One acidic side chain gives this site its character: an aspartate on a short helix, with greasy neighbors on one side and a threonine on the other. Around it lie a small-residue stretch (glycine, alanine, asparagine), two exposed lysines and several phenylalanines. The target is the bacterial molybdopterin synthase sulfur carrier subunit, and the binder is an antibody Fv, with one heavy-chain domain (VH) and one light-chain domain (VL). The structures and effects below are all computed by a model; none is measured.

Target: MIVKLLVFGIFTDIFGANQVDFELPTPINVGQLKAFIAKKFPQTEALNFAIAVDETYADDDLIINENQIIALIPPVSGG

Starting binder, VH then VL: VH: QVQLQQSGSEMARPGASVKLPCKASGDSLTDIALHWVKQRHGHGPEWIGNINAGSGYTNYAEKFKNKVTLTVDRSSRTVYMHLSRLTSEDSAVYYCTRFIISEGKDYWGQGTSLTVSS VL: DILMTQTPLSLPVSLGDQASISCRSSQNLLDFEGNYELEWYLQRPGQSPKLLIYKASNRASGVPDRFSGSGSGTDFTLKISRVEAEDLGIYYCFQSFSIPLTFGGGTKLEIK

A model of the two together, with the target as the first chain:
């Protein structure tokens, strides 16, 4: 299954752009996506981020579908 | 502190394949995408693709998907660009580079000049 | 694919002149953090490209303040307030927003 990832900050350097097509196993939910990313890119385990699916924040139980837009959103600025 | 070492010149015949090395020195090969750029003499640069050396995750420009394969040998800290079915159109300088866009830094290898001729 | 269109193709100047180079992208380069993922590179003869400006307006380390970048959306400009001999070469805009990453066609800054 192919999805579009939108990434920011250090994730941009890890993935090589702000937007990438990313292949996922199927079926997968948001919680499993977080684990998949952490396994594939171990340095991301220390990074705190939320997931949005098609511009809506998603809980871990949400099932991800093909051609959806998944954003890895850092925490709100703690200035 | 990061250096990208490339071979200076490579020669090949049409129809052959080559592997172009990019060896990283310094402390952070594995966690940041490494990019490859083609520049033919008298032309502007073209982005070929990238690889994250830690994960093996790759992206390719469509035009290069059937020409280029990127691989990593983590033990030697070397990324390889494999070019297949060479033609004279593949004669170019090939750069490996690391864009650290979040920090506004870039690191470029010196480039490998590939010549494909009979 | 995001097309990057630069103008002019050639920009003849005298040393000390102000120079201005335009880049237009075929789509908006704004990320969710409010940054435009647009870079400017200078390539001198026989050298690799070197980063001048990142995120449309930030100078890379060691870049003189006579270089400034601006723009938003799809329209971006690089300005050189007083051209020096070391500034001659080919300037490329580059988008780091979306795969495939793409360069503009280049602008050659050269002496009149």
């Amino acid at each position: 299954m192919i999805v579009k990832l939108l990434v920011f900050g250090i994730f941009t350097d890890i993935f090589g752009a702000n937007q990438v097509d990313f292949e996922l196993p199927t079926p997968i939910n948001v919680g499993q996506l977080k684990a998949f990313i952490a396994k594939k890119f171990p340095q991301t385990e220390a990074l705190n981020f939320a997931i949005a699916v098609d511009e809506t924040y998603a809980d871990d139980d949400l099932i991800i579908n093909e051609n959806q837009i998944i954003a890895l959103i850092p925490p709100v600025s703690g200035g | 502190q990061v250096q990208l070492q490339q071979s200076g010149s490579e020669m090949a015949r049409p129809g052959a394949s080559v592997k172009l090395p990019c060896k990283a020195s310094g402390d952070s090969l594995t966690d940041i995408a490494l990019h490859w750029v083609k520049q033919r003499h008298g032309h502007g640069p073209e982005w070929i693709g990238n690889i994250n050396a830690g994960s093996g995750y790759t992206n390719y420009a469509e035009k290069f998907k059937n020409k280029v394969t990127l691989t990593v040998d983590r033990s030697s800290r070397t990324v390889y660009m494999h070019l297949s079915r060479l033609t004279s159109e593949d004669s170019a300088v090939y750069y490996c580079t690391r864009f650290i866009i979040s920090e506004g830094k870039d690191y470029w290898g010196q480039g490998t000049s590939l010549t494909v001729s009979s | 694919d995001i097309l990057m269109t630069q103008t002019p193709l050639s920009l003849p100047v005298s040393l000390g002149d102000q120079a201005s180079i335009s880049c237009r992208s075929s789509q908006n380069l704004l990320d969710f953090e409010g940054n435009y993922e647009l870079e400017w590179y200078l390539q001198r003869p026989g050298q690799s490209p070197k980063l001048l400006i990142y995120k449309a307006s930030n100078r890379a380390s060691g870049v003189p303040d006579r270089f400034s970048g601006s723009g938003s959306g799809t329209d971006f400009t690089l300005k050189i307030s007083r051209v020096e001999a070391e500034d001659l070469g080919i300037y490329y805009c580059f988008q780091s927003f979306s795969i495939p990453l793409t360069f503009g066609g280049g602008t050659k800054l050269e002496i009149k």

Residues are numbered straight along each chain. The aspartate is target D13. In the starting design, VH A33 pairs with it backbone to backbone, VH I101 reaches it through its own backbone, and VH S102 hydrogen-bonds to it. VL covers the neighboring stretch, where F97 pairs with target N18 and Q19. This design is the first current lead.

The first mutant carries VH N52K and VL S98G. N52, in CDR-H2, hydrogen-bonds to the backbone of target I14 and rests against F41; S98, in CDR-L3, makes only slight contact with A17 and Q19. Predicted effect on affinity, N52K with S98G: strongly detrimental. The model finds no reliable placement for either new residue. Loss of asparagine's compact, polar side chain may contribute, but the two mutations are not separated. The lead stays as it was.

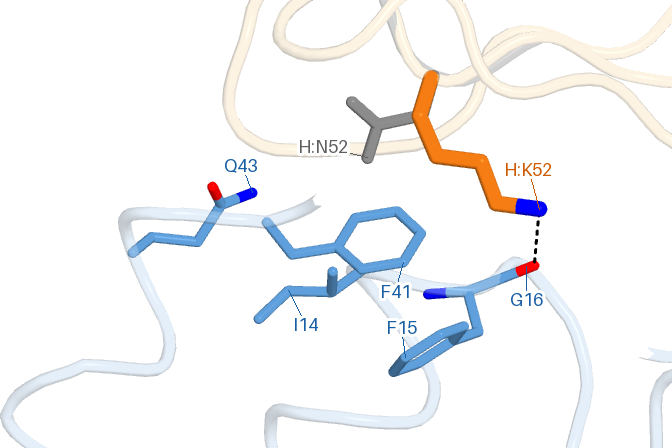
VH N52K near target residues I14, F15, G16, F41 and Q43, with the old side chain in gray, the new one in orange and the target in blue. Throughout, dashed lines are the polar contacts of just the one model drawn; the description keeps to bonds found in a majority of the models.

Next comes VL F97Y, in CDR-L3. F97 pairs through its backbone with target N18 and Q19 and lays its ring against both. Entry F97Y — predicted effect: neutral for binding. Y97 keeps all of this and adds a hydrogen bond to Q19. The extra bond probably brings little because the main pairing is already in place. The mutation is not carried forward.

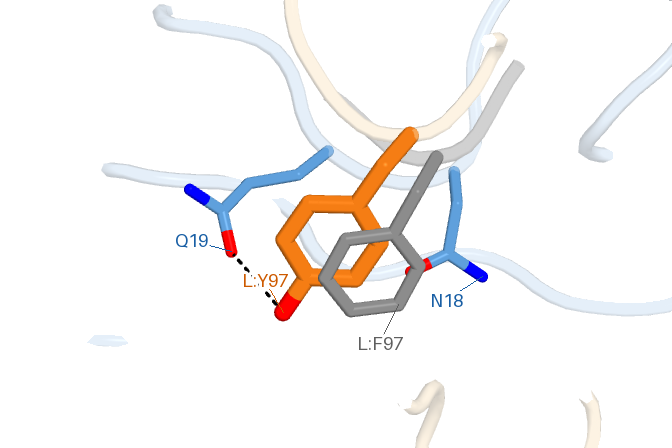
VL F97Y beside target residues N18 and Q19.

Another mutant combines VL D31S with VL F97L. D31, in CDR-L1, sits at the edge of contact with target N18, while F97 makes the contacts just described. It would seem, from the prediction, that D31S with F97L leaves affinity for the target plainly higher. S31 now rests against N18, and L97 keeps the backbone pairing while touching only Q19 with its side chain. Elsewhere, VH I101 gains contact with T12 and VL F32 with I73. Small, uncharged serine may sit more easily beside N18, though credit belongs to the pair. Both mutations enter the current lead.

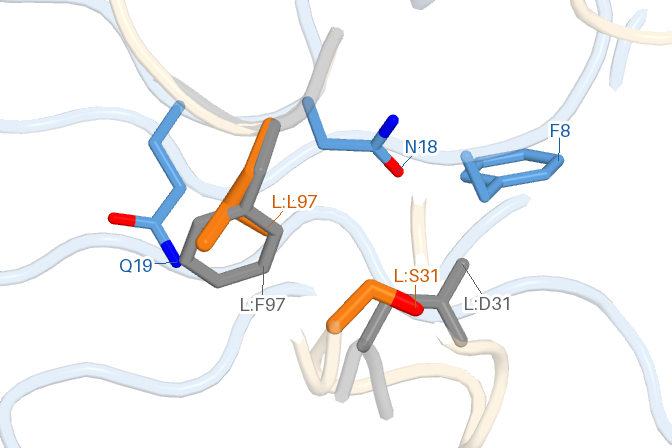
VL F97L and D31S near target residues F8, N18 and Q19.

VH A33F changes the CDR-H1 alanine whose backbone pairs with target D13. Once A33F is introduced, the binder is predicted to become a far weaker binder. The model no longer settles on a position for this residue. Phenylalanine is much bulkier than alanine, and there may be no room for it here. The lead is unchanged.

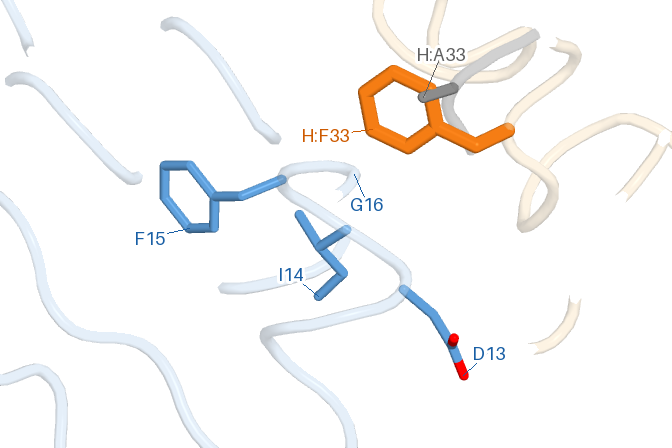
VH A33F near target residues D13, I14, F15 and G16.

The same alanine is then replaced by proline, VH A33P. As a result of A33P, predicted affinity decreases sharply. Again the modelled placement is unreliable, so there are no new contacts to read, and the cause stays open. A33 remains.

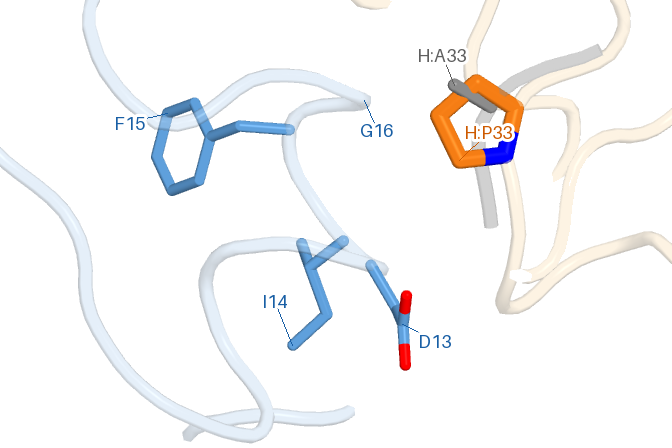
VH A33P near target residues D13, I14, F15 and G16.

Three mutations come together in the next mutant: VH I32L, VL L97R and VL I99E. I32 leans on target D13, L97 holds the backbone pairing with N18 and Q19, and I99 covers A17. Predicted effect on affinity, all three together: strongly detrimental. No dependable contacts survive in the model. Placing two charged side chains where aliphatic ones touched the target is a likely cost, but the trio cannot be untangled. None is kept.

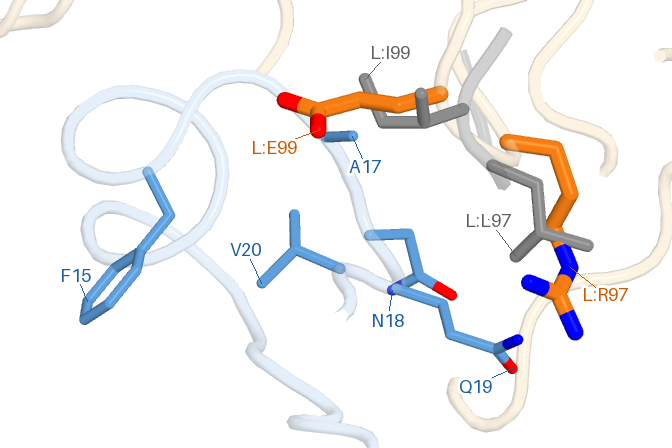
VL L97R and I99E near target residues F15, A17, N18, Q19 and V20.

VH I101K alters the middle of CDR-H3, where I101 touches target T12 and its backbone bonds to D13. Entry I101K — predicted effect: favorable for binding, by a plain margin. K101 keeps both contacts, extends over G16 and A17, and hydrogen-bonds to N18. In VL, L97 regains contact with N18, and I99 pairs with Q19 and touches V20, while F32 loses I73. The likely reason is that lysine's long, polar chain can bond to N18, which isoleucine's side chain cannot. As the only change, I101K earns the credit and joins the current lead.

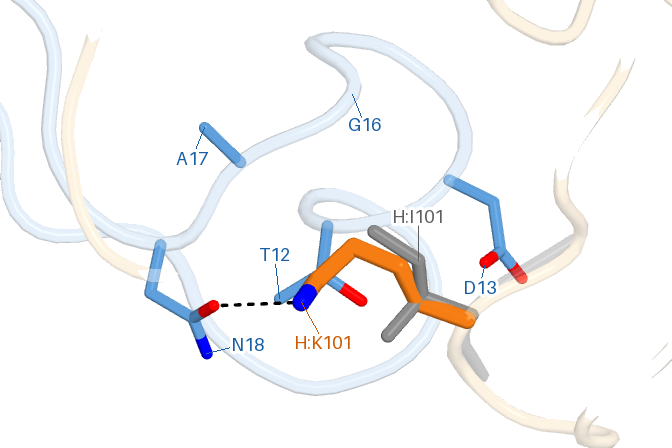
VH I101K near target residues T12, D13, G16, A17 and N18.

VH A53P falls in CDR-H2, at a residue with no lasting contact with the target. It would seem, from the prediction, that A53P leaves affinity for the target about where it was. P53 makes no lasting contact either, which fits the flat result. The lead keeps A53.

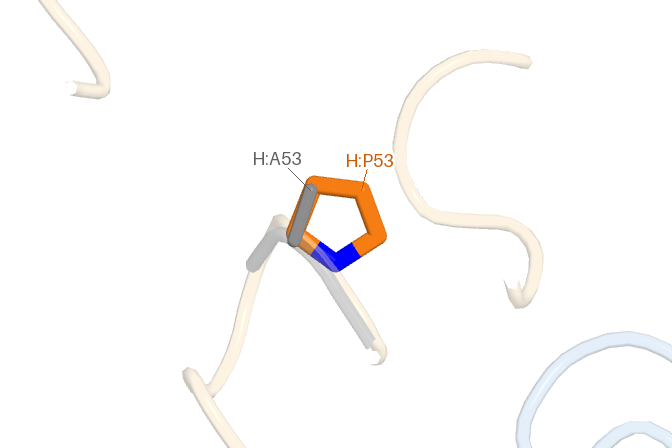
VH A53P, with no target residue close enough to be drawn.

The next mutant pairs VH S55G with VL L101I. S55, in CDR-H2, touches target F41; VL L101, in CDR-L3, just grazes G16 and A17. Once both are introduced, the binder is predicted to become neither a tighter nor a weaker binder, to a close approximation. G55 pairs with K40 through its backbone, and VL I101 still grazes G16. VL E37 and S98 gain hydrogen bonds to N18 and Q19, while VH N50 loses its bond to the F15 backbone and VH Y57 its contact with F15. These gains and losses may roughly cancel. Neither mutation is adopted.

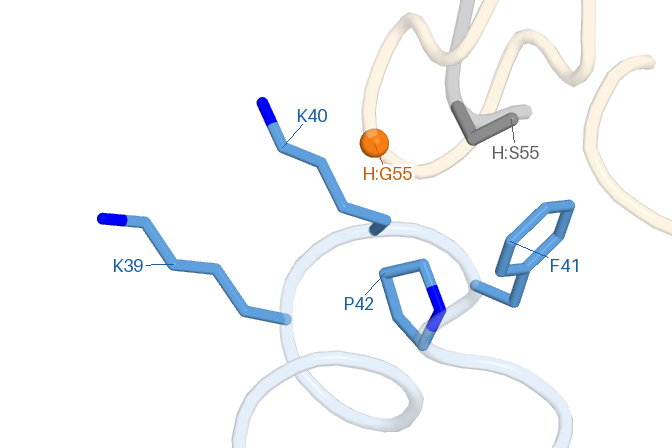
VH S55G near target residues K39, K40, F41 and P42.

VH A33P now returns alongside VH S102T and VL F32E. A33 pairs with target D13, S102 bonds to D13 through both backbone and side chain, and F32 lies on L6 and F8. As a result of the three together, predicted affinity plainly increases. P33 gives up the backbone pairing but touches I14; T102 keeps both bonds and adds contact with D13; E32 still lies on L6 and F8. VH S55 gains the K40 backbone and P42, and VL E37 bonds to N18, while VH H35, N50 and N52 lose contacts with G16, F15 and I14. Threonine's extra methyl group may help at D13, but nothing isolates it. Proline failed alone in an earlier lead, so its effect appears to depend on the rest of the binder. All three mutations are carried forward.

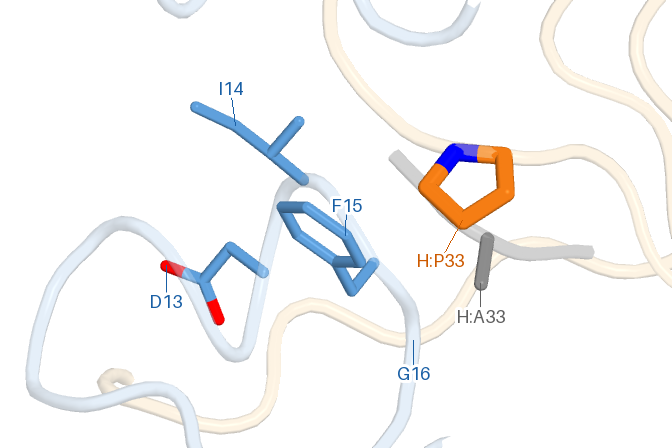
VH A33P near target residues D13, I14, F15 and G16.

VH I100V trims a CDR-H3 residue that only brushes target D13. Predicted effect on affinity, I100V: essentially none expected. V100 brushes D13 in the same way, as might be expected from a slightly smaller side chain of the same greasy kind. I100 stays.

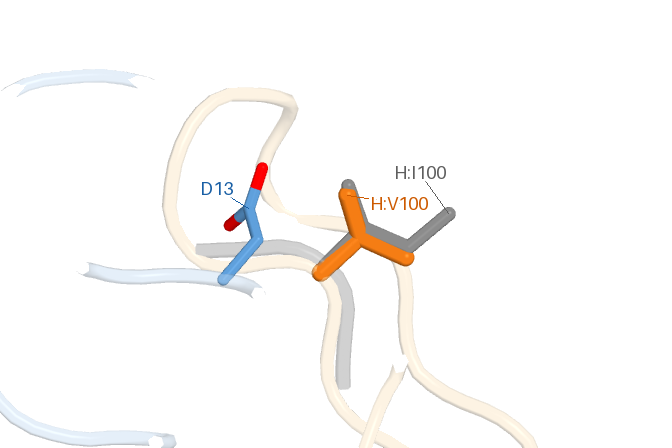
VH I100V near target residue D13.

VH N52L and VH K101L arrive together. In the current lead N52 hydrogen-bonds to target Q43, and K101 spans T12, G16 and A17 while bonding to D13 and N18. Entry N52L with K101L — predicted effect: strongly unfavorable for binding. The model gives no trustworthy contacts for either leucine. Leucine's side chain cannot form hydrogen bonds, so the links to Q43 and N18 are probably lost, though each mutation's share is unknown. The lead holds.

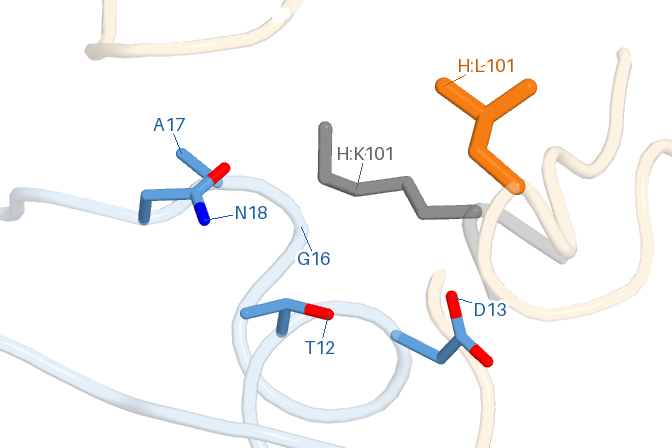
VH K101L near target residues T12, D13, G16, A17 and N18.

VH T30N changes a CDR-H1 residue whose backbone bonds to target Q43. It would seem, from the prediction, that T30N leaves affinity for the target nearly where it was. N30 has no lasting contact, so the lost bond was probably worth little. T30 is retained.

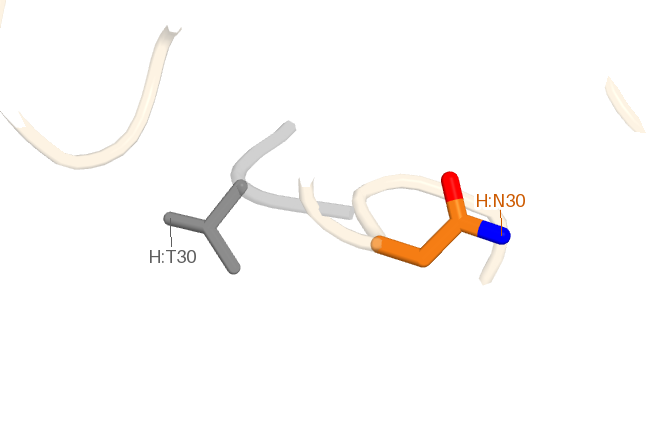
VH T30N, with the old binder laid onto the new pose and no target residue close enough to be drawn.

Another triple mutant brings VL S31R, E37R and I99V. S31 and E37 both touch target N18, E37 also bonding to it, and I99 covers A17. Once these are introduced, the binder is predicted to become a much weaker binder. The contacts cannot be read with confidence. Two large, positively charged arginines in place of a small serine and an acidic glutamate are the likelier trouble, but I99V is not cleared. All three are dropped.

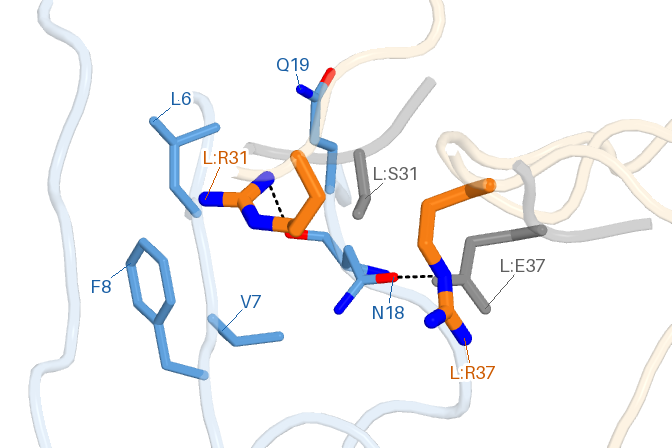
VL S31R and E37R near target residues L6, V7, F8, N18 and Q19.

VH T30Y, VH K101N and VL E33M form the next mutant. T30 bonds to target Q43 through its backbone, K101 makes its broad contact around N18, and E33 touches F8 and bonds to the backbone of G9. As a result of the three, predicted affinity decreases sharply. No new contact is reliable. Asparagine is shorter than lysine and may not reach as far, but the other two changes could matter as much. The lead survives intact.

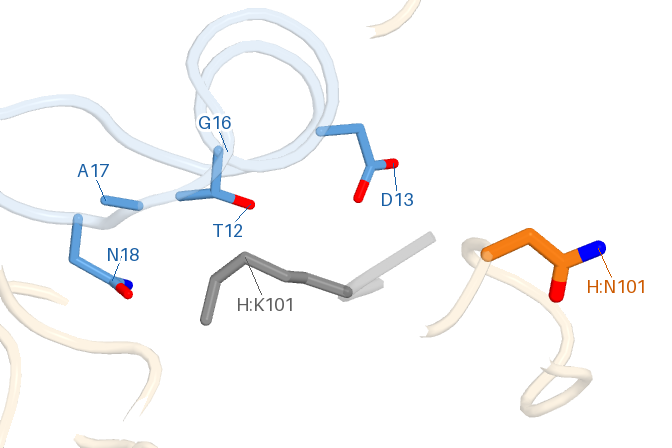
VH K101N, laid onto the earlier design's pose, near target residues T12, D13, G16, A17 and N18.

With no further mutants, the current lead is the overall best, predicted to bind far better than the start. It carries VH A33P, I101K and S102T, and VL D31S, F32E and F97L.

Final binder, VH then VL: VH: QVQLQQSGSEMARPGASVKLPCKASGDSLTDIPLHWVKQRHGHGPEWIGNINAGSGYTNYAEKFKNKVTLTVDRSSRTVYMHLSRLTSEDSAVYYCTRFIKTEGKDYWGQGTSLTVSS VL: DILMTQTPLSLPVSLGDQASISCRSSQNLLSEEGNYELEWYLQRPGQSPKLLIYKASNRASGVPDRFSGSGSGTDFTLKISRVEAEDLGIYYCFQSLSIPLTFGGGTKLEIK

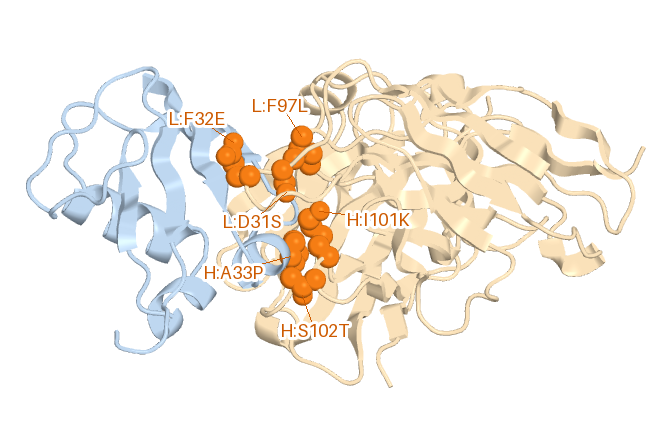
The whole final complex, with the target in pale blue, the binder in pale orange and the side chains that differ from the start as orange spheres.

What does this target want from a binder? The predictions favor a CDR-H3 built around D13 and N18: a long, polar lysine at VH 101, the clearest single lesson, beside a small hydroxyl residue, serine or threonine, at VH 102. At VH 33, phenylalanine is disfavored, and proline is safe only in the later combination.

On the VL side, position 97 needs its backbone pairing with N18 and Q19 more than any one side chain: phenylalanine and tyrosine score alike, and leucine sits in the best design. The predictions also favor small serine at 31, glutamate at 33 and 37, and isoleucine at 99. Charge at 97 and 99, or arginine at 31 and 37, appears only in failed combinations, so avoiding it is prudent rather than proven. The same caution covers replacing asparagine at VH 52 with lysine or leucine. VH 53 and 100 tolerate the modest changes tried, as VH 30 does asparagine, so they offer little to gain on this evidence.